The starting design is a 93-residue minibinder that lays its second and fourth helices against the target, a calcineurin-like phosphoesterase domain-containing protein. Structures and binding outcomes alike are computational predictions; no experimental measurement informs them.

Target sequence: MTGTNEAARNEGLTLAAIGDLHVTDTSEHRYRVMFEEISEKADILALCGDLTNFGKTREAEILAEDLRACSIPIVAVLGNHDYECGQPEEVSRILHGAGVTVLDDQAVEIKGVGFAGVKGFVGGFGRGELGAFGEKAIKTFVEEAINEARKLENALRSLRTDRCVAVLHYAPVVDTVEGEPPEIFPFLGSSRLAEAIDRFDNVRFAVHGHAHRGAFEGRTPRGVPVYNCAQFVVSEKFDRPYALIAI
Starting binder sequence: GDDDFDDDSLNAEDLFILEDIMEEVAQEFSDLREKNGGASPEEIKEQYRRLKRKAQEELGKYTPDPQVRKERDIILEAFLDRAFFRWLEEIER

This is the structural model for those sequences.
């Protein structure tokens, strides 16, 4: 018992991470081979949102079929595209039926690693962040950004593991959106997410998507690594659409 | 109830429509910047006005409820104005 416990805590683990699959109902994309490959190269798969292109149940079903080829544990968050048809609960239910743990303010422990996931939201970074001042509509909008960050913080607080990973769709730091036009940075994420991450000492890194033209790597103010795992960013850097990250 | 903030406010689906329009508009703004290297501040302001009007017209196509449209317009304008202000600051440097 004691030896098994110590060995499990010291075992090196690799996370595969990919976002922005944008599966369409025309079935032009086939991800089965990729998921088989990921299963051979990694211990856990994180899907960083925008798994479907319009949030259609047919798109989720096509992806779910391909995900059956993945033999390792899968965690996911939804992105803004997964909400487009107004059926995010149905998208999540379909993915859950394929063995995916879809996180929306929850936390799970997999192989001794804590995972906390939220979609996140827009709002901007640092000095450029939109504040809750003025019109009721602005205050309501900013409240959504605050709520997403609170959900992440609560999920992280619930974990008891020595190592945690944050899984997001929206970017928590400006570093990983560099490469996009600065005018759209506020639509790519929010510094509030990094603030939630930085309240904890055990977050090893965060992964996200959404910023298709961004940079791969950045850090929170406290130095927690952040990886932009949008498939387009990863493909440009690594000649594969998914990142492999040591936990 | 029916008249509280949640009934009259932006919900998740409404915010998705706004975000999608804003992403499209932001891409057009980026494209205009690339094509307009060396443009005068007046030319930039005029292009921004056209982009804003276009975005507000697009929002209207998907937003039949006048109160919801008014609220979505406020959010859209806040992000567009912040992007425009940032652009003007860069020019003045």
């Amino acid at each position: 018992m004691t030896g098994t416990n110590e060995a499990a805590r010291n075992e090196g683990l690799t996370l595969a991470a990919i976002g922005d699959l944008h599966v369409t109902d025309t079935s032009e994309h086939r991800y089965r081979v990729m998921f088989e490959e990921i299963s051979e190269k990694a211990d856990i798969l994180a899907l960083c949102g925008d798994l479907t292109n319009f949030g259609k149940t047919r798109e989720a079903e096509i992806l779910a079929e391909d995900l059956r080829a993945c033999s390792i544990p899968i965690v996911a968050v939804l992105g803004n595209h997964d909400y487009e048809c107004g059926q995010p609960e149905e998208v999540s239910r379909i993915l859950h039926g394929a063995g995916v743990t879809v996180l929306d303010d929850q936390a799970v422990e997999i192989k001794g690693v804590g995972f906390a996931g939220v979609k996140g939201f827009v709002g901007g970074f640092g000095r450029g962040e939109l504040g809750a001042f003025g019109e009721k509509a602005i205050k309501t909008f900013v409240e959504e950004a605050i709520n997403e960050a609170r959900k992440l913080e609560n999920a992280l607080r619930s974990l008891r593991t020595d190592r945690c990973v944050a899984v997001l769709h929206y970017a928590p730091v400006v570093d990983t959106v560099e490469g996009e036009p600065p005018e759209i940075f506020p639509f790519l994420g929010s510094s509030r997410l990094a603030e939630a991450i930085d309240r904890f000492d055990n977050v090893r890194f965060a992964v996200h998507g959404h910023a298709h033209r961004g940079a791969f790597e950045g850090r929170t103010p406290r130095g927690v690594p952040v990886y932009n795992c949008a498939q387009f960013v990863v493909s440009e850097k690594f000649d594969r659409p998914y990142a492999l990250i040591a936990i | 109830g029916d008249d509280d903030f949640d009934d009259d406010s932006l919900n998740a689906e409404d915010l998705f429509i706004l975000e999608d329009i804003m992403e499209e508009v932001a891409q057009e703004f980026s494209d205009l910047r690339e094509k307009n290297g060396g443009a005068s501040p007046e030319e930039i302001k005029e292009q921004y006005r056209r982009l804003k009007r276009k975005a507000q017209e697009e929002l209207g196509k998907y937003t039949p409820d006048p109160q919801v449209r008014k609220e979505r317009d406020i959010i859209l304008e806040a992000f567009l104005d912040r992007a425009f202000f940032r652009w003007l600051e860069e020019i003045e440097r």

Binder helix 2 places L15 on target F121 and F141, hydrogen-bonds Y170 through E19, and pairs R33 with E183 in a salt bridge. Binder helix 4 sets I74, I75 and F79 on a greasy target surface around A137, I138, F141 and F187, while R82 hydrogen-bonds the backbone of G128 and E129. Each mutant below is compared with the parent, the best design so far, and its replacements are carried forward only if it is predicted to be better.

The first mutant combines F29H, I75W and F79L. In the parent, binder F29 lies on target E183, I75 on A137, I138 and F141, and F79 on L130, F141, P186 and F187. The predicted outcome of these replacements for engagement of the target is a large loss. No reliable placement emerges, so there are no new contacts to read. Altered side-chain size in the greasy patch may contribute, but the three effects cannot be separated.

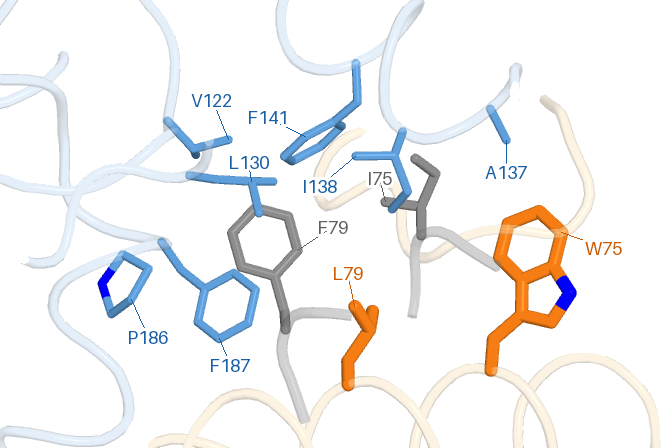
Close-up of F79L and I75W, old side chains gray, new ones orange, and target residues including L130, I138, F141 and F187 blue. Here and below, any dashes link polar atoms that lie close in one sampled model; the text goes by what most predictions agree on, which may be fewer bonds.

The next mutant carries F79T alone, at the helix 4 position where the parent's phenylalanine meets target L130, F141, P186 and F187. In the presence of F79T, predicted binding to the target appears diminished. The threonine has no dependable modelled contacts. The likely reason is that a small, partly polar side chain replaces a large aromatic one on a nonpolar surface.

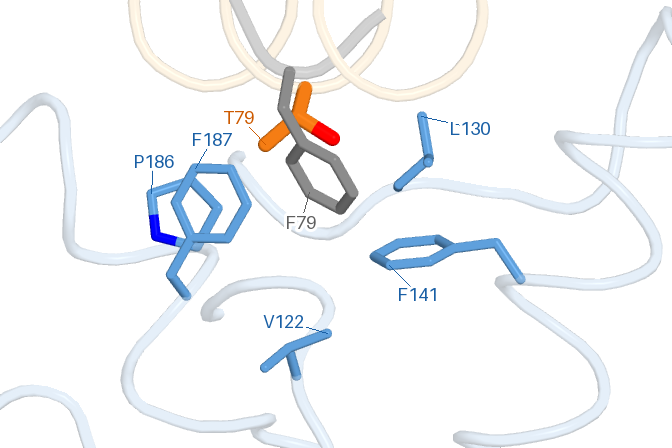
Close-up of F79T with target residues V122, L130, F141, P186 and F187.

Four replacements follow together: F16H, I17L, E23M and A83V. Binder F16 lies on target H81 and E84, I17 has no lasting contact, E23 only grazes H210, and A83 touches E183. The combined mutation is predicted to boost affinity for the target, and all four changes enter the parent. H16 now meets N80 and Y83, M23 covers I184 and F187, and V83 stays on E183; L17 remains without a contact. Elsewhere, E19 gains V122 and S30 gains packing on E183. Exchanging a charged side chain for a nonpolar one beside I184 and F187 plausibly helps, though the share of each replacement is unknown.

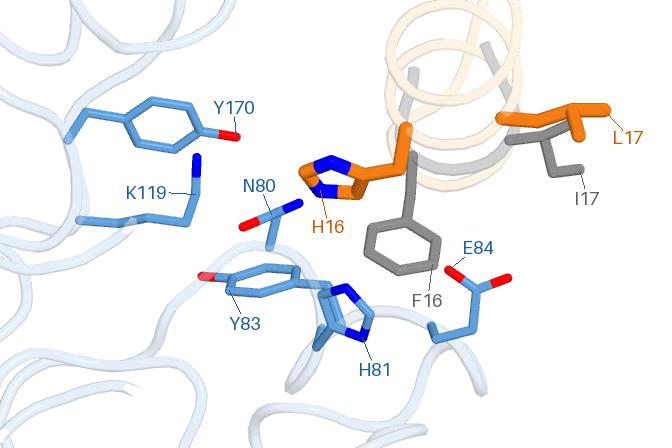
Close-up of F16H and I17L with target residues including N80, H81, Y83 and E84.

The L15M, M23H and R33M mutant alters three helix 2 positions. Binder L15 touches target F121 and F141, M23 covers I184 and F187, and R33 forms the salt bridge with E183. The complex with this mutant is predicted to be much looser than with the parent. Its interface cannot be placed with confidence. Losing the positive charge opposite E183 is one plausible cost, but the others may matter as much.

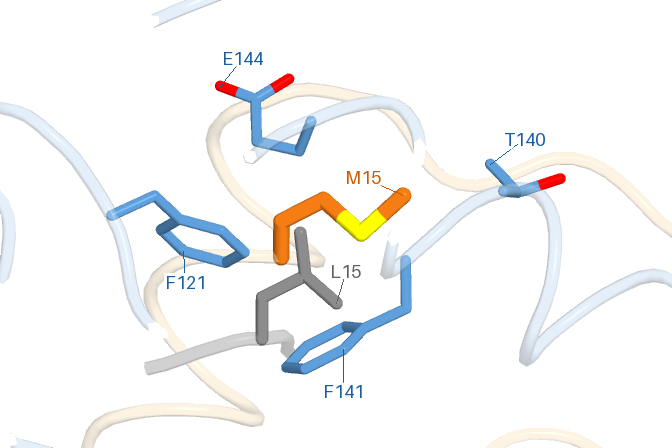
Close-up of L15M with target residues F121, T140, F141 and E144.

L18G, M23E and S30D also fall on helix 2. In the parent, L18 rests on target F141, M23 on I184 and F187, and S30 both packs on and hydrogen-bonds E183. For this mutant, the model expects binding to fall sharply. It yields no trustworthy pose. D30 would bring a negative charge towards the negative E183, a likely but unisolated penalty.

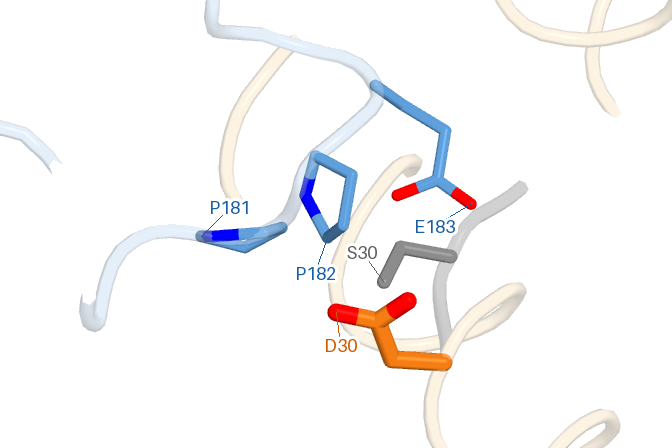
Close-up of S30D with target residues P181, P182 and E183.

The next mutant joins D7N, E71V, F79W and R82Y. Binder D7 makes no lasting contact; E71 lies on target A137, F79 on L130, F141 and F187, and R82 on L130 while hydrogen-bonding the backbone of G128 and E129. With these replacements, the complex is predicted to form far less readily. The model does not settle on an interface. Tryptophan is bulkier than phenylalanine and may fit poorly at 79, but the grouping leaves this open.

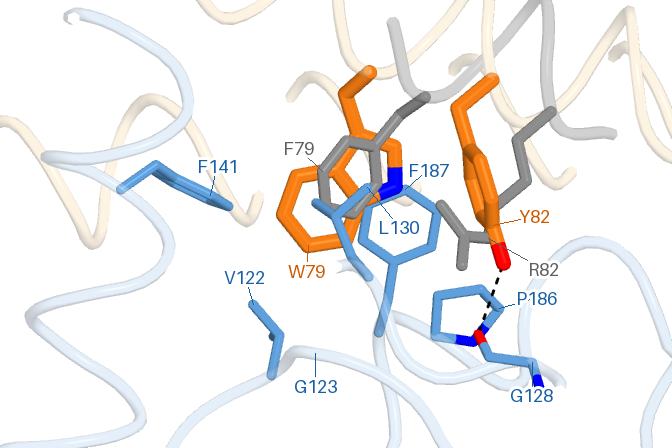
Close-up of F79W and R82Y with target residues including G128, L130, F141 and F187.

H16T, A26N, I74H and I75M are tried together. Binder H16 meets target N80 and Y83, A26 sits on E183 and I184, I74 on E135, A137 and I138, and I75 on A137, I138 and F141. The predicted outcome for target engagement is a large loss. Again, no contacts can be assigned. Placing more polar side chains at 26 and 74, both beside nonpolar target residues, may weaken the packing.

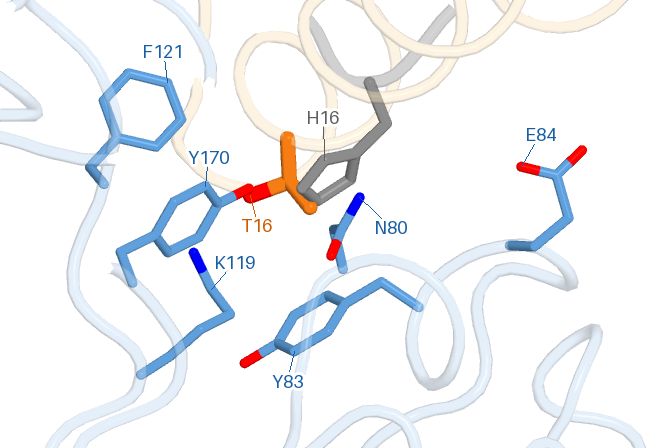
Close-up of H16T with target residues including N80, Y83, F121 and Y170.

The following mutant carries A26G, I75L, V83T and R86N. Binder A26 touches target E183 and I184, I75 touches A137, I138 and F141, V83 lies on E183, and R86 brushes P182. In the presence of these replacements, predicted binding appears diminished. The binder shifts: G26 scarcely meets E183, L75 loses A137, T83 keeps E183, and N86 has no lasting contact. L10, L15 and L18 gain contacts with F141, V122 and F187 respectively, but H16 loses Y83 and E19 loses both V122 and its hydrogen bond to Y170. The smaller side chain at 26 may loosen the helix against the target.

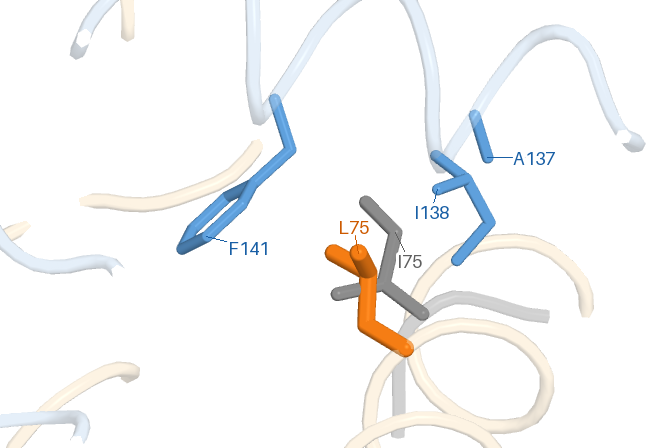
Close-up of I75L with target residues A137, I138 and F141.

A26R, F79W and V83Y all introduce larger side chains. In the parent, A26 sits on target E183 and I184, F79 on L130, F141 and F187, and V83 on E183. This combination is predicted to compromise affinity for the target severely. No firm binding arrangement is found. Crowding is a reasonable inference, without showing which replacement causes it.

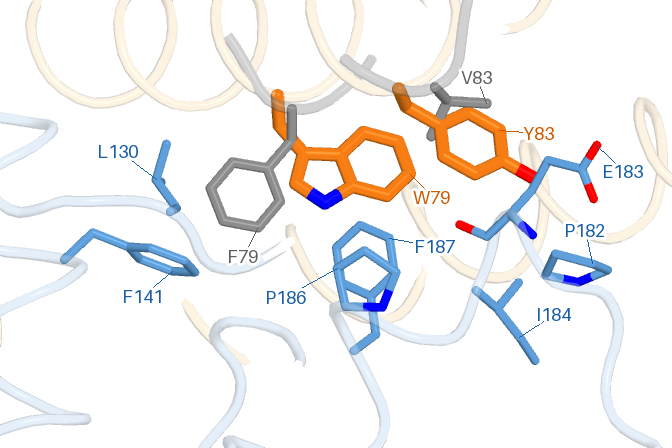
Close-up of F79W and V83Y, the variant laid onto the earlier design's pose, with target residues including L130, F141, E183 and F187.

L15I, Q27H, I75R and A78M come next. Binder L15 touches target F121 and F141, Q27 hydrogen-bonds R213, I75 lies on A137, I138 and F141, and A78 just reaches I138. The complex with this mutant is predicted to be much looser than with the parent. Its contacts remain undefined. Arginine at 75 would set a charge against a nonpolar surface, a probable contributor among four changes.

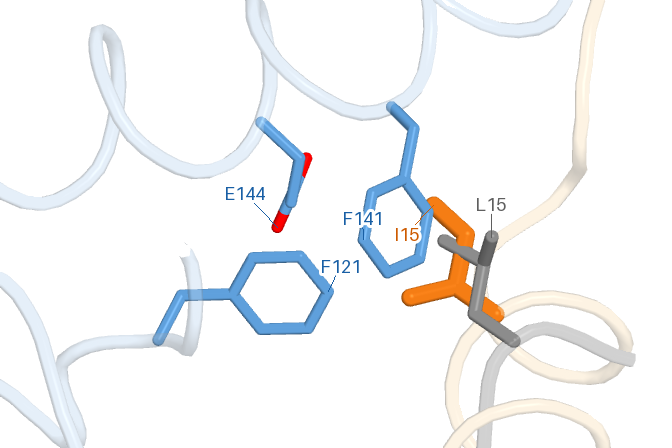
Close-up of L15I with target residues F121, F141 and E144.

The D20Y, M23Y, R33Y and F79H mutant spans both helices. Binder D20 lies near target E84, a like charge; M23 covers I184 and F187, R33 pairs with E183, and F79 meets L130, F141 and F187. For this mutant, the model expects binding to fall by a large margin. No interface is resolved. Any relief from removing D20's charge is not enough to offset the other changes, which include loss of the positive charge at 33.

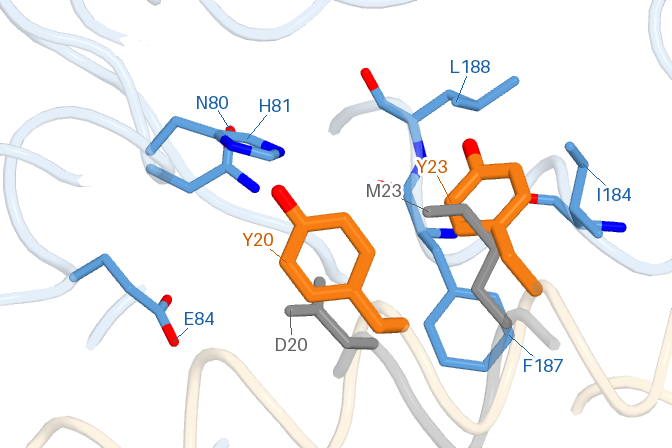
Close-up of M23Y and D20Y, the variant laid onto the earlier design's pose, with target residues including N80, E84, I184 and F187.

E19K is tested alone. The parent's E19 lies on target V122 and Y170 and hydrogen-bonds Y170. Upon E19K, the complex is predicted to form less readily. K19 rests on F121 and V122 instead, without the bond to Y170, and Q27 loses its hydrogen bond to R213. The reversed charge probably suits this polar site less well.

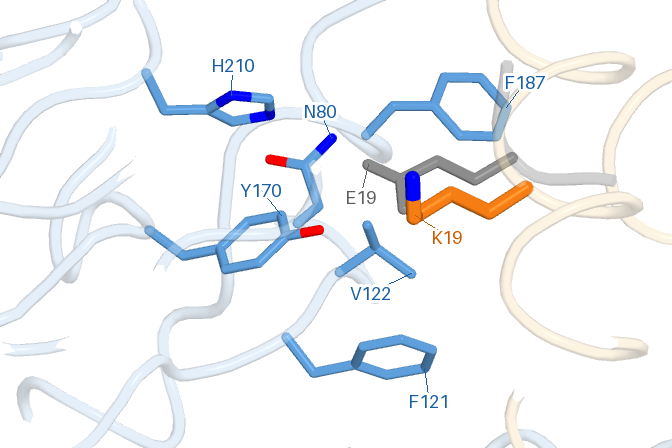
Close-up of E19K with target residues including F121, V122, Y170 and H210.

M23V, R82Y and R86V are combined next. Binder M23 covers target I184 and F187, R82 touches L130 and hydrogen-bonds the backbone of G128 and E129, and R86 brushes P182. The predicted outcome for target engagement is a loss. V23 only skims I184, Y82 moves onto G128 and P186, and V86 gains P182 and E183. L10 also gains T140, while H16 loses N80 and Q27 loses its bond to R213. The shorter valine at 23 likely covers less nonpolar surface.

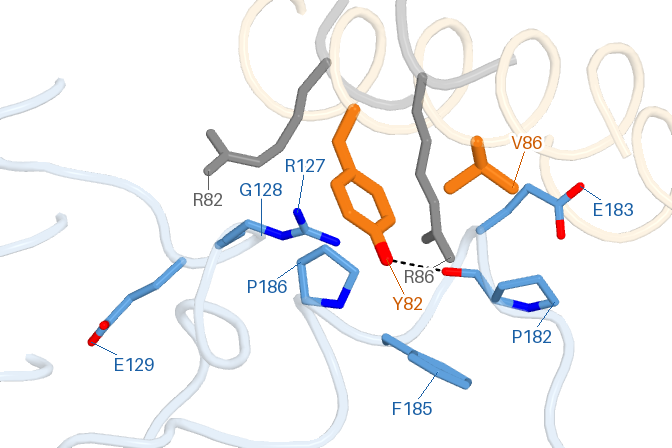
Close-up of R82Y and R86V with target residues including G128, E129, P182 and P186.

A26F enlarges a single helix 2 position, where the parent's alanine sits on target E183 and I184. In the presence of A26F, predicted binding appears diminished. F26 keeps E183 but not I184; H16 loses Y83, and S30 loses its packing on E183. The bulkier ring probably disturbs neighbouring contacts.

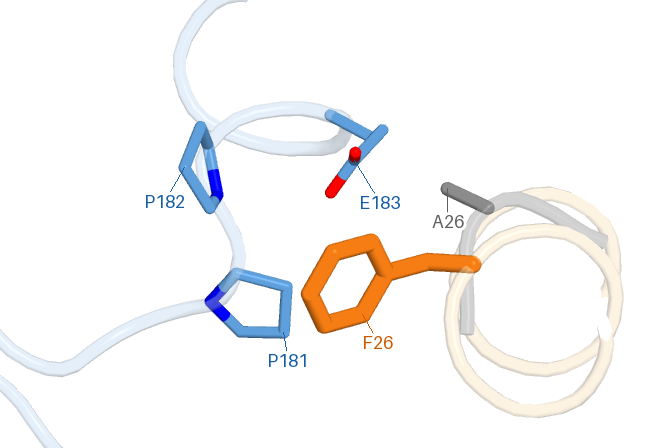
Close-up of A26F, the old binder laid onto the new pose, with target residues P181, P182 and E183.

L15Y is also tested alone; the parent's leucine lies on target F121 and F141. The L15Y mutation is predicted to boost affinity for the target, and Y15 enters the parent. It keeps both phenylalanine contacts, while E19 gains F121 and loses its packing on Y170. An aromatic ring plausibly suits two aromatic partners, although the contact list changes little.

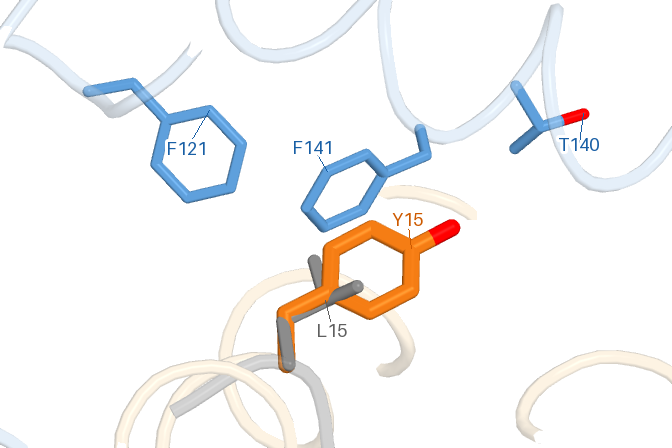
Close-up of L15Y with target residues F121, T140 and F141.

Y15F, Q27M, E71I and F79M form the next mutant. Binder Y15 meets target F121 and F141, Q27 hydrogen-bonds R213, E71 lies on A137, and F79 contacts G123, L130, F141, P186 and F187. The complex with this mutant is predicted to be looser than with the parent. F15 adds T140 and E144, and M27 turns to P181 and I184, but I71 barely reaches A137 and M79 keeps only L130, F141 and F187. F5 gains K136, and E19 trades F121 for Y170. Losing the polar group at 27 and the aromatic ring at 79 may outweigh the gains.

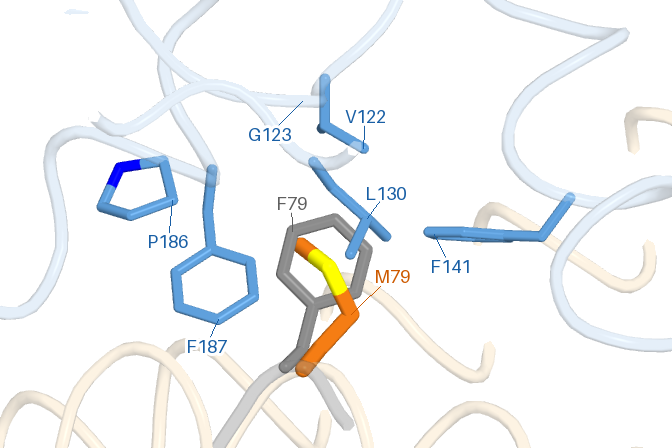
Close-up of F79M with target residues including L130, F141, P186 and F187.

S9V, A12M and R82Q are introduced together. Binder S9 has no lasting contact, A12 only skims target E144, and R82 touches L130 and hydrogen-bonds the backbone of G128 and E129. For this mutant, the model expects binding to rise, and all three replacements join the parent. M12 covers Y83 and E144, Q82 packs on G131 and hydrogen-bonds its backbone, and V9 still touches nothing steadily. E13 gains G86, Y15 gains E144 and H16 gains F121; E19 loses F121, I74 loses A137 and F79 loses P186. The longer side chain at 12 likely adds useful coverage, but its effect is not isolated.

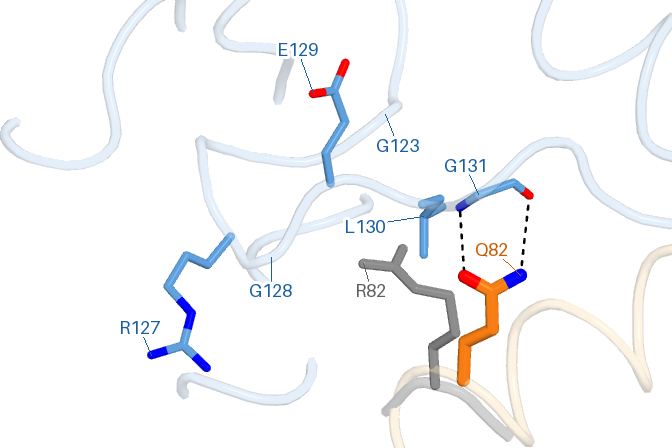
Close-up of R82Q with target residues including G128, E129, L130 and G131.

The last mutant carries D6G, I21V and M22L. Binder D6 and I21 have no lasting target contact, while M22 lies on F187. Upon these replacements, the complex is predicted to form far less readily. G6 and V21 still touch nothing steadily, L22 stays on F187, and M23 loses I184. That single lost contact does not explain so large a drop.

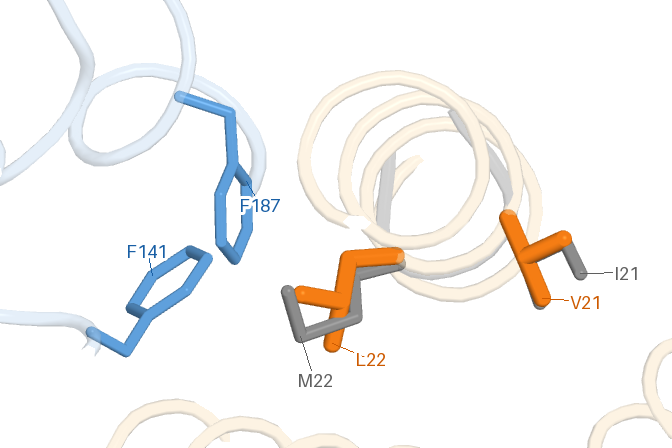
Close-up of M22L and I21V with target residues F141 and F187.

The best design is therefore the parent carrying F16H, I17L, E23M, A83V, L15Y, S9V, A12M and R82Q, predicted to be far better than the starting design.

Final binder sequence: GDDDFDDDVLNMEDYHLLEDIMMEVAQEFSDLREKNGGASPEEIKEQYRRLKRKAQEELGKYTPDPQVRKERDIILEAFLDQVFFRWLEEIER

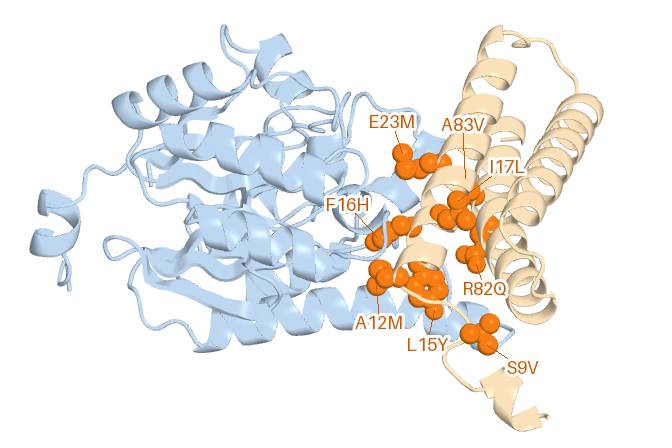
The whole final complex, target pale blue and binder pale orange, with side chains that differ from the start as orange spheres.

The predictions favor a binder whose helix 2 and helix 4 share the work. On helix 4, a nonpolar patch around target L130, I138 and F141 wants phenylalanine at 79: threonine alone is predicted to be worse, and leucine, tryptophan, histidine and methionine appear only in losing groups. Isoleucine at 75 is likewise the safest choice, though its replacements were never isolated. On helix 2, tyrosine at 15 suits F121 and F141, and methionine at 23 covers I184 and F187. Position 26 favors alanine: phenylalanine alone is predicted to weaken binding, and glycine, asparagine and arginine also occur in losing groups.

The polar rim needs matched partners. Glutamate at 19 hydrogen-bonds Y170 and H210 in the final model, and reversing its charge is unfavorable. Arginine at 33 pairs with E183, glutamine at 27 hydrogen-bonds R213, and glutamine at 82 reaches the G131 backbone; evidence for these three comes only from grouped changes. It seems wise to avoid charge or excess bulk against the nonpolar patch, and added negative charge near E183. D20 remains close to the like-charged E84, a possible weakness that no isolated replacement has tested.